The binder covers a surface on TusB, a sulfurtransferase complex subunit from Halomonadaceae, that has two parts: a helical face where hydrophobic side chains lie among acidic ones, and the edge of the target's last β-strand.

Target sequence: MLHILNKPPHSDAAVQMLNALSNGDSVVLIEDGVQAALYPEWQGWATSAASIFMLAEDAISRGIHSIAITHGLPLIEMDGFVALTEQHEQIISWY

Starting binder, a 66-residue miniprotein: MSEEELKEYKKIRKEFKEEFKELRKKLQEGGDEEAQKELKSLKEEFIEFLTEFGQYFIVFKAKEDE

The predicted pose of the binder on its target:
């Protein structure tokens, strides 16, 4: 399953998403969700159940792209995001 | 959902993928301000497209604090 999260890491949406993760899931953080780069202790970064990516375009527009690169956090561009939607039959949007 | 709706969803999704690839290539070759505006617009169109096919999305709405 592909998860899309547009809320900050401390939001109810983010907490509920983490509780729903299963092995083989992917996460794309979009919009305000890219703020997770500011919180290296966010429990989502410690999960082994899912691959978590930040949308590069939103990280750039919110001024956190360099922080993500410095900390080695996974980034994905829009064409990669579309490719993730091809790899999963079901998509959940958390907002 | 019908097989026809699923097939249409996948076709349009693939068209978005190709448009994003072409736009990324333009930006890497020295894209200008107009190319960056196009990227923003195309992203918004893609998100709207995903929402319109909400039968494949389980939309979860978090409780808002009042």
């Amino acid at each position: 399953m592909l998860h899309i999260l547009n809320k900050p890491p401390h939001s109810d949406a983010a907490v509920q998403m983490l509780n729903a993760l299963s092995n083989g899931d992917s996460v794309v953080l979009i919009e305000d969700g890219v703020q997770a780069a500011l919180y290296p202790e966010w429990q989502g970064w410690a999960t082994s159940a899912a691959s978590i990516f930040m949308l590069a375009e939103d990280a750039i527009s919110r001024g956190i792209h360099s922080i993500a690169i410095t900390h080695g956090l996974p980034l994905i561009e829009m064409d990669g995001f579309v490719a993730l939607t091809e790899q999963h039959e079901q998509i959940i949007s958390w907002y | 959902m019908s097989e026809e709706e699923l097939k249409e969803y996948k076709k349009i999704r693939k068209e978005f993928k190709e448009e994003f690839k072409e736009l990324r290539k333009k930006l890497q070759e020295g894209g200008d301000e107009e190319a960056q505006k196009e990227l923003k617009s195309l992203k918004e169109e893609f998100i709207e497209f995903l929402t319109e096919f909400g039968q494949y999305f389980i939309v979860f709405k978090a409780k808002e604090d009042e």

Every structure and every effect on binding described here is computed, not measured.

At the start, the binder's first helix lays F20 against target M78, D79 and V82, while K17 forms a salt bridge with target E86 and R24 with target E77 and D79. From the second helix, F46 rests on target F81, V82 and T85. The binder's tail makes backbone hydrogen bonds with target I91, S93 and Y95.

Each round makes one or more swaps in the working design, the best binder so far, and is judged against it. Residues belong to the binder unless marked as the target's.

## Round 1: F57Q

If F57Q is introduced, the predicted verdict for binding is no real change. F57, in the loop before the binder's strand, lies against target I91, which glutamine only grazes. Some first-helix contacts also drop out, including the K17 salt bridge. The aromatic ring appears dispensable, but the swap brings no advantage and is not kept.

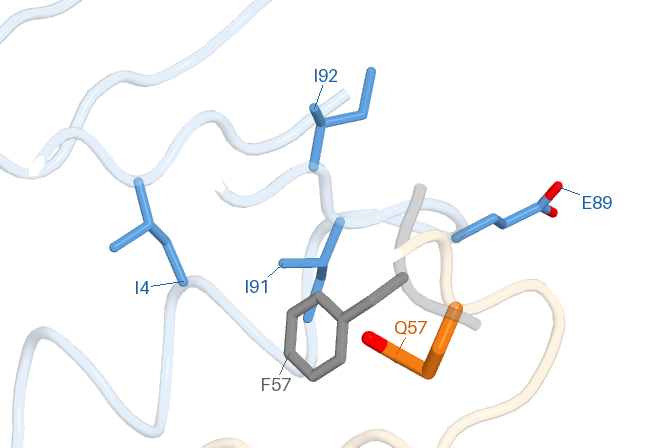
F57Q near target I4, E89, I91 and I92, with the old side chain gray, the new one orange and target residues blue. Only one of the repeated predictions is pictured each time, with dashes for its possible hydrogen bonds; only those that persist from model to model count as bonds in the text.

## Round 2: G54A

G54A in the binder is expected to raise affinity for the target. Neither residue makes a lasting contact with TusB, so contacts do not explain the gain. Position 54 lies in the second helix, and alanine favors helical structure more than flexible glycine does, so it may steady the fold. The working design takes on A54.

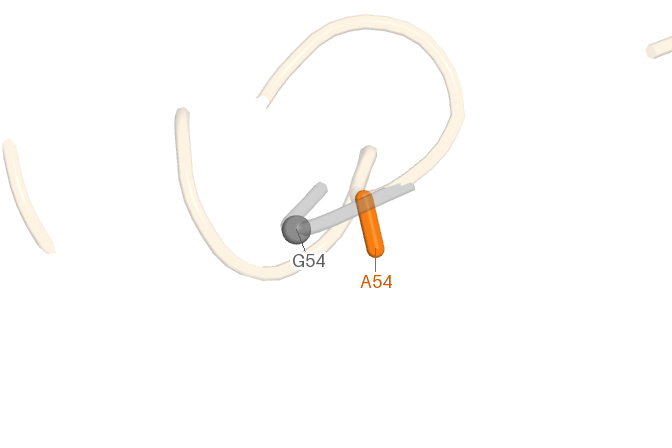
G54A, with no target residue near enough to draw.

## Round 3: R13W, L39F, D65S

If the binder is given R13W, L39F and D65S, it is predicted to bind far worse. Beforehand, R13 hydrogen-bonds to the backbone of target T85, L39 touches target E57, and D65 sits near the like charge of target D12. The variant cannot be placed reliably on the target. Losing the arginine's bond or crowding the interface with rings could be responsible. All three swaps are discarded.

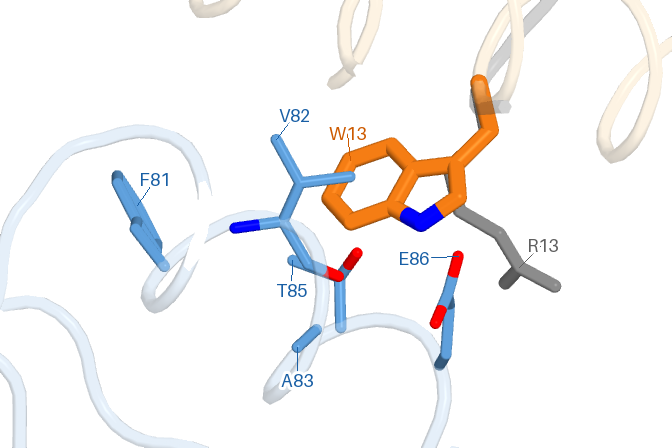
R13W, overlaid on the earlier pose, near target V82, T85 and E86.

## Round 4: F20Y, R24L, A62I

With F20Y, R24L and A62I, the computed verdict is severe impairment. Tyrosine adds a hydroxyl where F20 meets target M78 and V82, leucine cannot form the salt bridges of R24, and isoleucine adds bulk beside target D12 and A13. Any of these might hurt, but no trustworthy arrangement of the complex emerges to tell them apart. The working design stands.

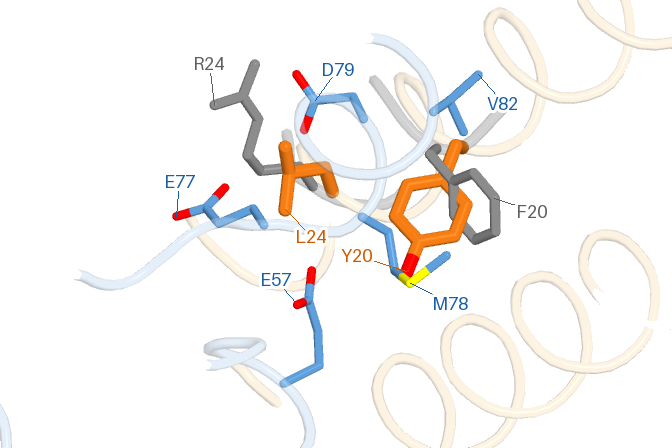
F20Y and R24L, overlaid on the earlier pose, near target E77, M78, D79 and V82.

## Round 5: K17E, Y56V, A62L

Together, K17E, Y56V and A62L are expected to lower affinity. E17 still touches target V82 but loses the salt bridge to target E86, and V56 lacks the backbone bond Y56 makes to target I91. L62 preserves alanine's contacts, while the binder as a whole shifts. Reversing a charge beside an acidic helix is a plausible cause, though it is not tested alone. None of the swaps is kept.

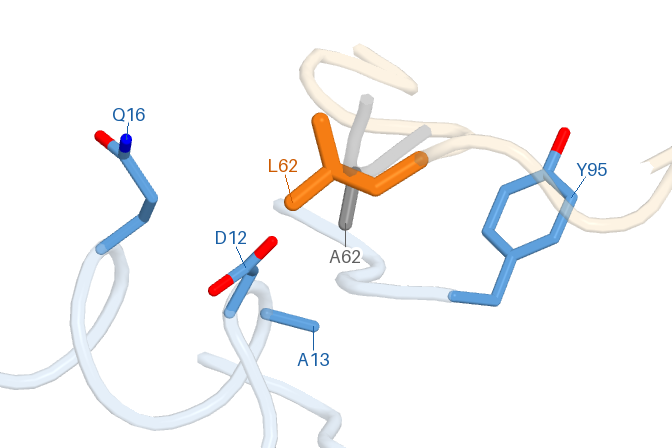
A62L beside target D12, A13, Q16 and Y95.

## Round 6: K21I

Given K21I, the binder is predicted to hold the target more tightly. This first-helix lysine leans on target D79 without forming a salt bridge. Isoleucine keeps that contact, and the gain comes even though R24 loses its bridge to target E77. A stiffer, nonpolar side chain may simply pack better here: a nearby acid does not always call for a base. I21 is carried forward.

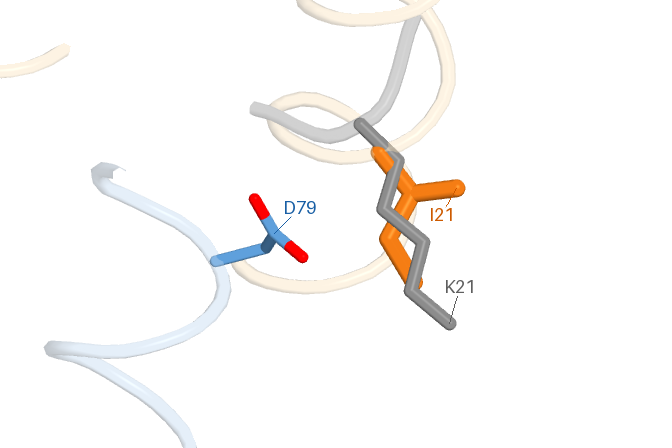
K21I next to target D79.

## Round 7: F46V, I47A, K61W

Introducing F46V, I47A and K61W brings a large predicted impairment. F46 spans target M78, F81, V82 and T85, whereas valine reaches only target M78. A47 gives up target F81, W61 loses a faint contact with target Y95, and the binder moves. Stripping side-chain volume from the hydrophobic center is the likeliest explanation, although the swaps are not separated. They are set aside.

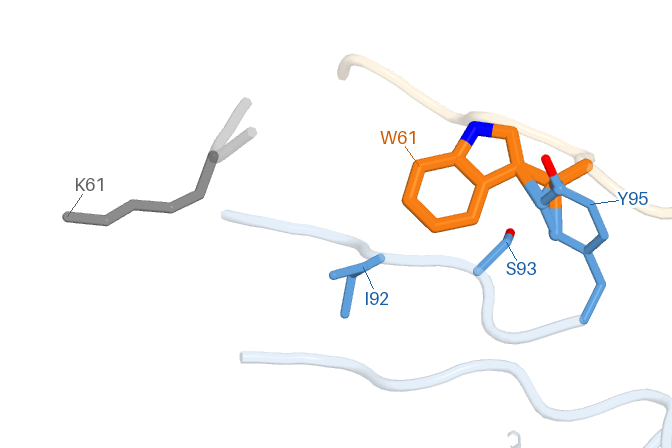
K61W near target I92, S93 and Y95, with the old binder overlaid on the new pose.

## Round 8: K17W, F57Q, K61A

K17W, F57Q and K61A are expected to lower affinity sharply. K17 packs against target V82 and pairs with target E86, while F57 and K61 only skim the target. The variant has no dependable binding position. Since F57Q alone is neutral in round 1, suspicion falls mainly on replacing the charge at 17 with a bulky ring. The working design is unchanged.

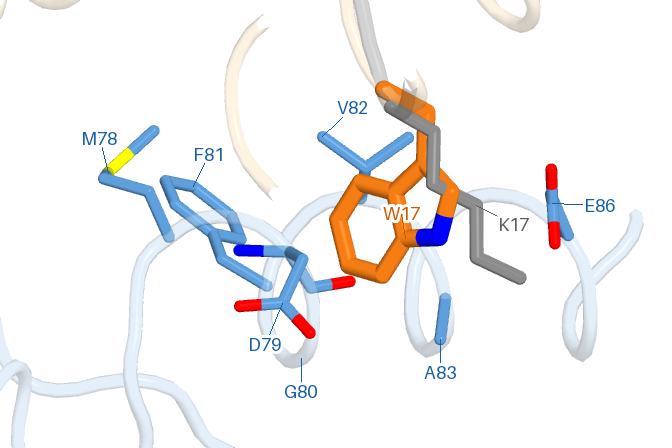
K17W, overlaid on the earlier pose, near target D79, V82, A83 and E86.

## Round 9: L50G, F60I, K61R

A binder given L50G, F60I and K61R is predicted to bind much more weakly. Glycine erases the light contacts of L50 with target I4, F81, T85 and I91. Yet I60 engages the target strand more fully than F60, and R61 brushes target Y95 as lysine does. The contacts thus explain little; glycine may destabilize the second helix or leave a cavity. The swaps are dropped.

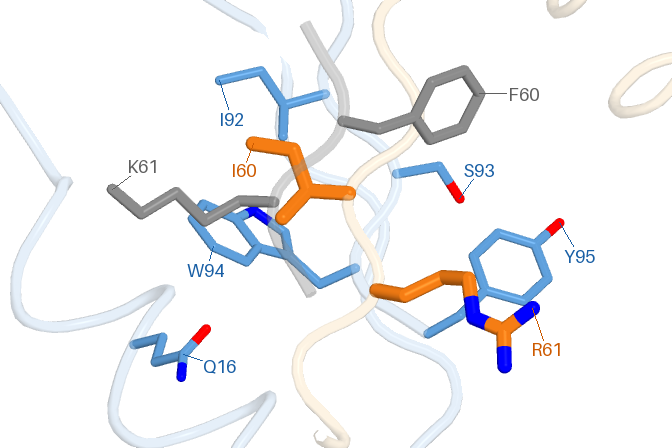
F60I and K61R alongside target I92, S93, W94 and Y95.

## Round 10: E15Q

For E15Q, the computed verdict is essentially no change. Position 15, on the first helix, has no persistent target contact as either acid or amide, which probably explains why its charge matters so little. The working design retains E15.

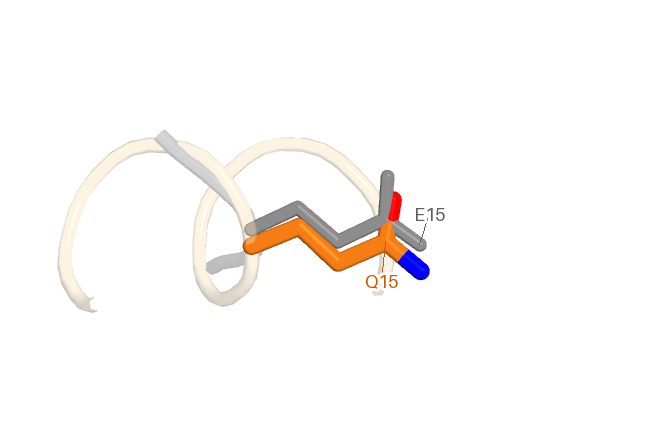
E15Q, with no target residue within drawing range.

## Round 11: L27I, K40R, T51D

L27I, K40R and T51D in the binder are expected to raise affinity. On the second helix, K40 scarcely reaches target E57, whereas arginine settles against it. Positions 27 and 51 have no steady target contact before or after. Arginine's longer reach and broad charged head may suit this acidic spot, though the other swaps could act through the fold. All three join the working design.

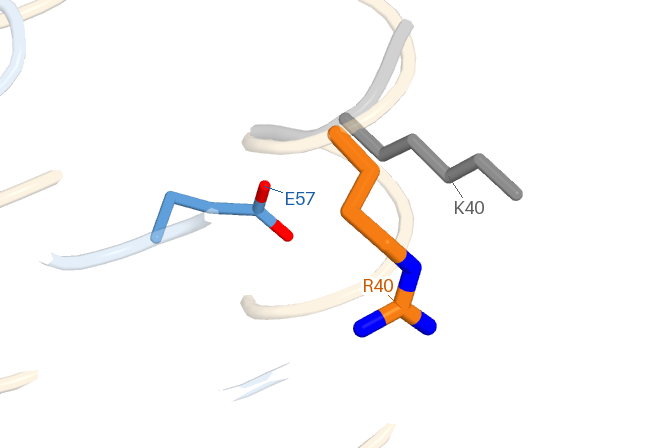
K40R next to target E57.

## Round 12: I21E

If the binder is given I21E, it is predicted to bind worse. Glutamate still lies against target D79, but now two negative charges sit close together and presumably repel. Isoleucine therefore outperforms a side chain of either charge at this position, and it stays.

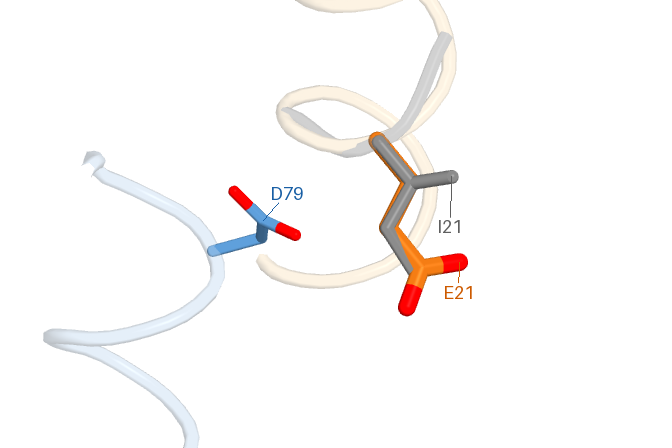
I21E next to target D79.

## Round 13: K17R, F60N, E64Q

If K17R, F60N and E64Q are introduced, the modelled verdict is impairment. R17 reproduces lysine's contacts, including the salt bridge. N60, however, loses both the packing on target I92 and the backbone bond to target S93, and Q64 loses the backbone bond to target Y95. The damage seems to come from a loosened tail, suggesting that side chains can influence even backbone pairing. Nothing is carried forward.

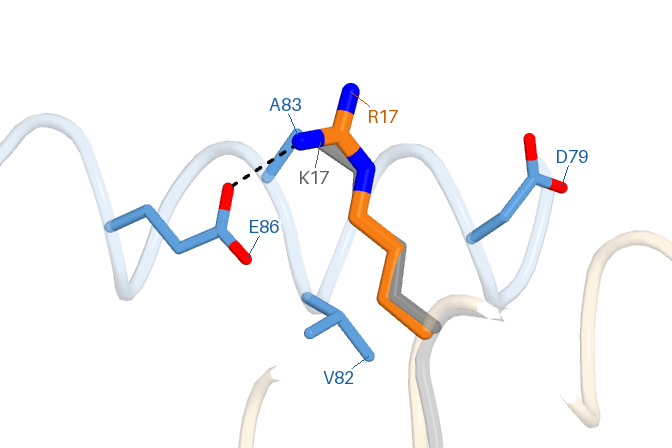
K17R among target D79, V82, A83 and E86.

## Round 14: A62F

A62F is expected to leave affinity about where it is. Alanine touches target W94 and bonds to the backbone of target S93. Phenylalanine adds packing on target A13 and Q16 and a backbone bond to target Y95. Meanwhile E64 gains a hydrogen bond to the backbone of target D12 but nears its negative charge, which may offset the gains. Extra contacts do not guarantee a better design, and A62 remains.

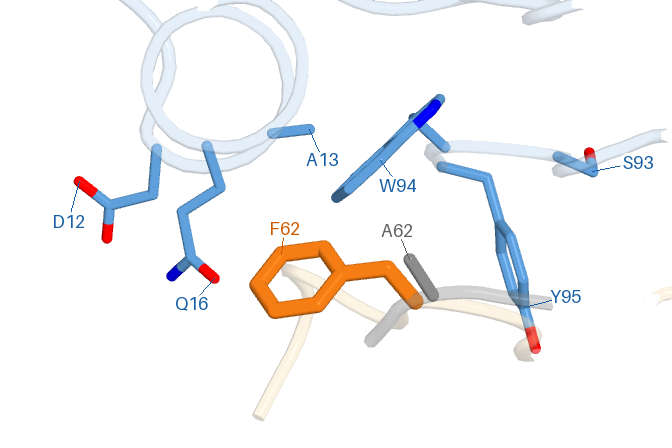
A62F among target D12, A13, Q16, S93, W94 and Y95.

## Round 15: I21V, R40K, L50F

With I21V, R40K and L50F, the binder is predicted to bind less well. V21 still touches target D79, but K40 largely withdraws from target E57. F50 presses on target I4, T85 and I91, while F46 loses target M78 and T85. The new ring may displace its neighbor, and the shorter side chains at 21 and 40 may also cost something. The set is rejected.

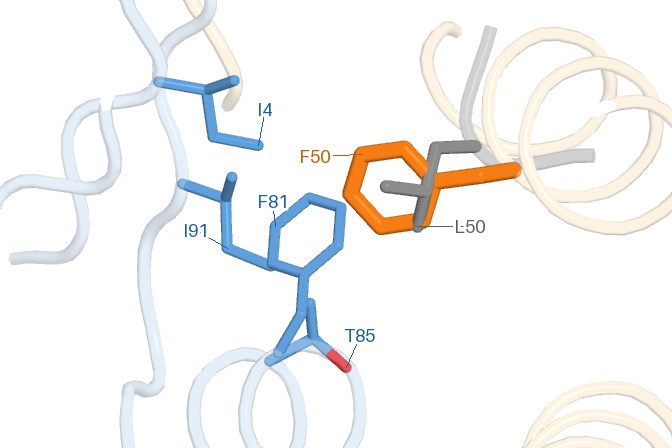
L50F facing target I4, F81, T85 and I91.

## Round 16: R24S

The predicted verdict on R24S is a large impairment. Arginine lies across target E77 and D79 and forms a salt bridge with the latter. Serine instead hydrogen-bonds to target E57 in a shifted complex, where K17 loses target E86 and F20 loses target D79. This single swap suggests that the long, positive side chain holds the first helix in place. R24 stays.

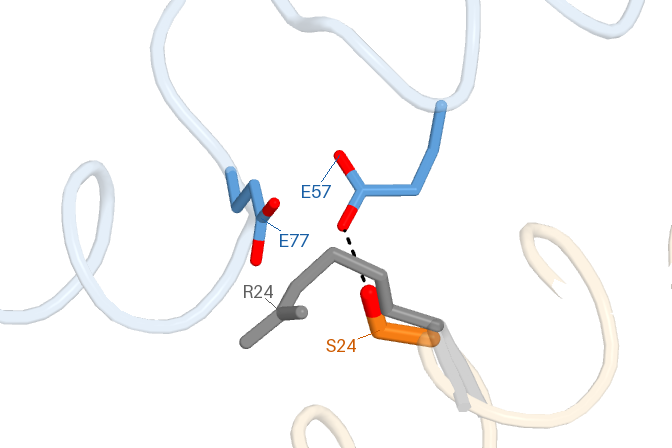
R24S near target E57 and E77, with the old binder overlaid on the new pose.

## Round 17: A35L, I47L, A62V

A35L, I47L and A62V are expected to raise affinity. Where I47 only grazes target I30 and E31, leucine packs against target I30 and F81. V62 keeps alanine's contacts and adds target I92 and a backbone bond to target Y95. Position 35 stays clear of the target. Better hydrophobic fit and valine's preference for strands may both help, though neither is isolated. All three are kept.

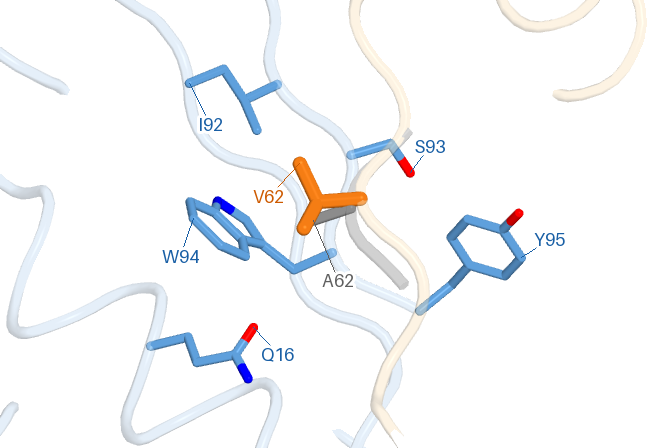
A62V beside target Q16, I92, S93, W94 and Y95.

## What the target wants

The best design overall carries K21I, L27I, A35L, K40R, I47L, T51D, G54A and A62V. It is predicted to bind far better than the starting binder, through a confidently modelled interface.

Final binder: MSEEELKEYKKIRKEFKEEFIELRKKIQEGGDEELQKELRSLKEEFLEFLDEFAQYFIVFKVKEDE

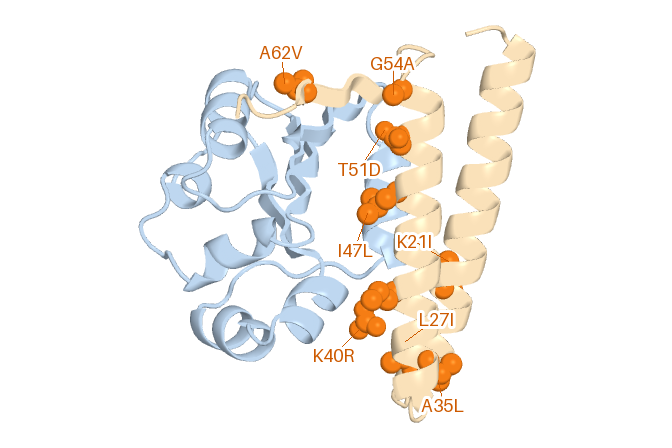
The final complex, with the target pale blue, the binder pale orange and side chains that differ from the start as orange spheres.

The predictions favor a hydrophobic center, with F20, F46 and L47 covering target I30, M78, F81 and V82. Around it they favor long, positive side chains: R13 at the backbone of target T85, K17 at target E86, R24 at target D79, and R40 and K43 at the acidic pair of target E57 and D58. The evidence is most direct for R24. Position 21 is an exception, doing best with isoleucine, and alanine is preferred to glycine at 54.

They also favor a tail, from I58 to E64, that pairs with the backbone of target I91, S93 and Y95, with hydrophobic F60 and V62 against target I92 and W94.

The predictions argue against a short side chain at 24 and an acid at 21. Less certainly, because those swaps come in groups, they argue against removing the positive charge at 13 or 17, shrinking the hydrophobic residues at 46, 47 and 50, or making 60 polar.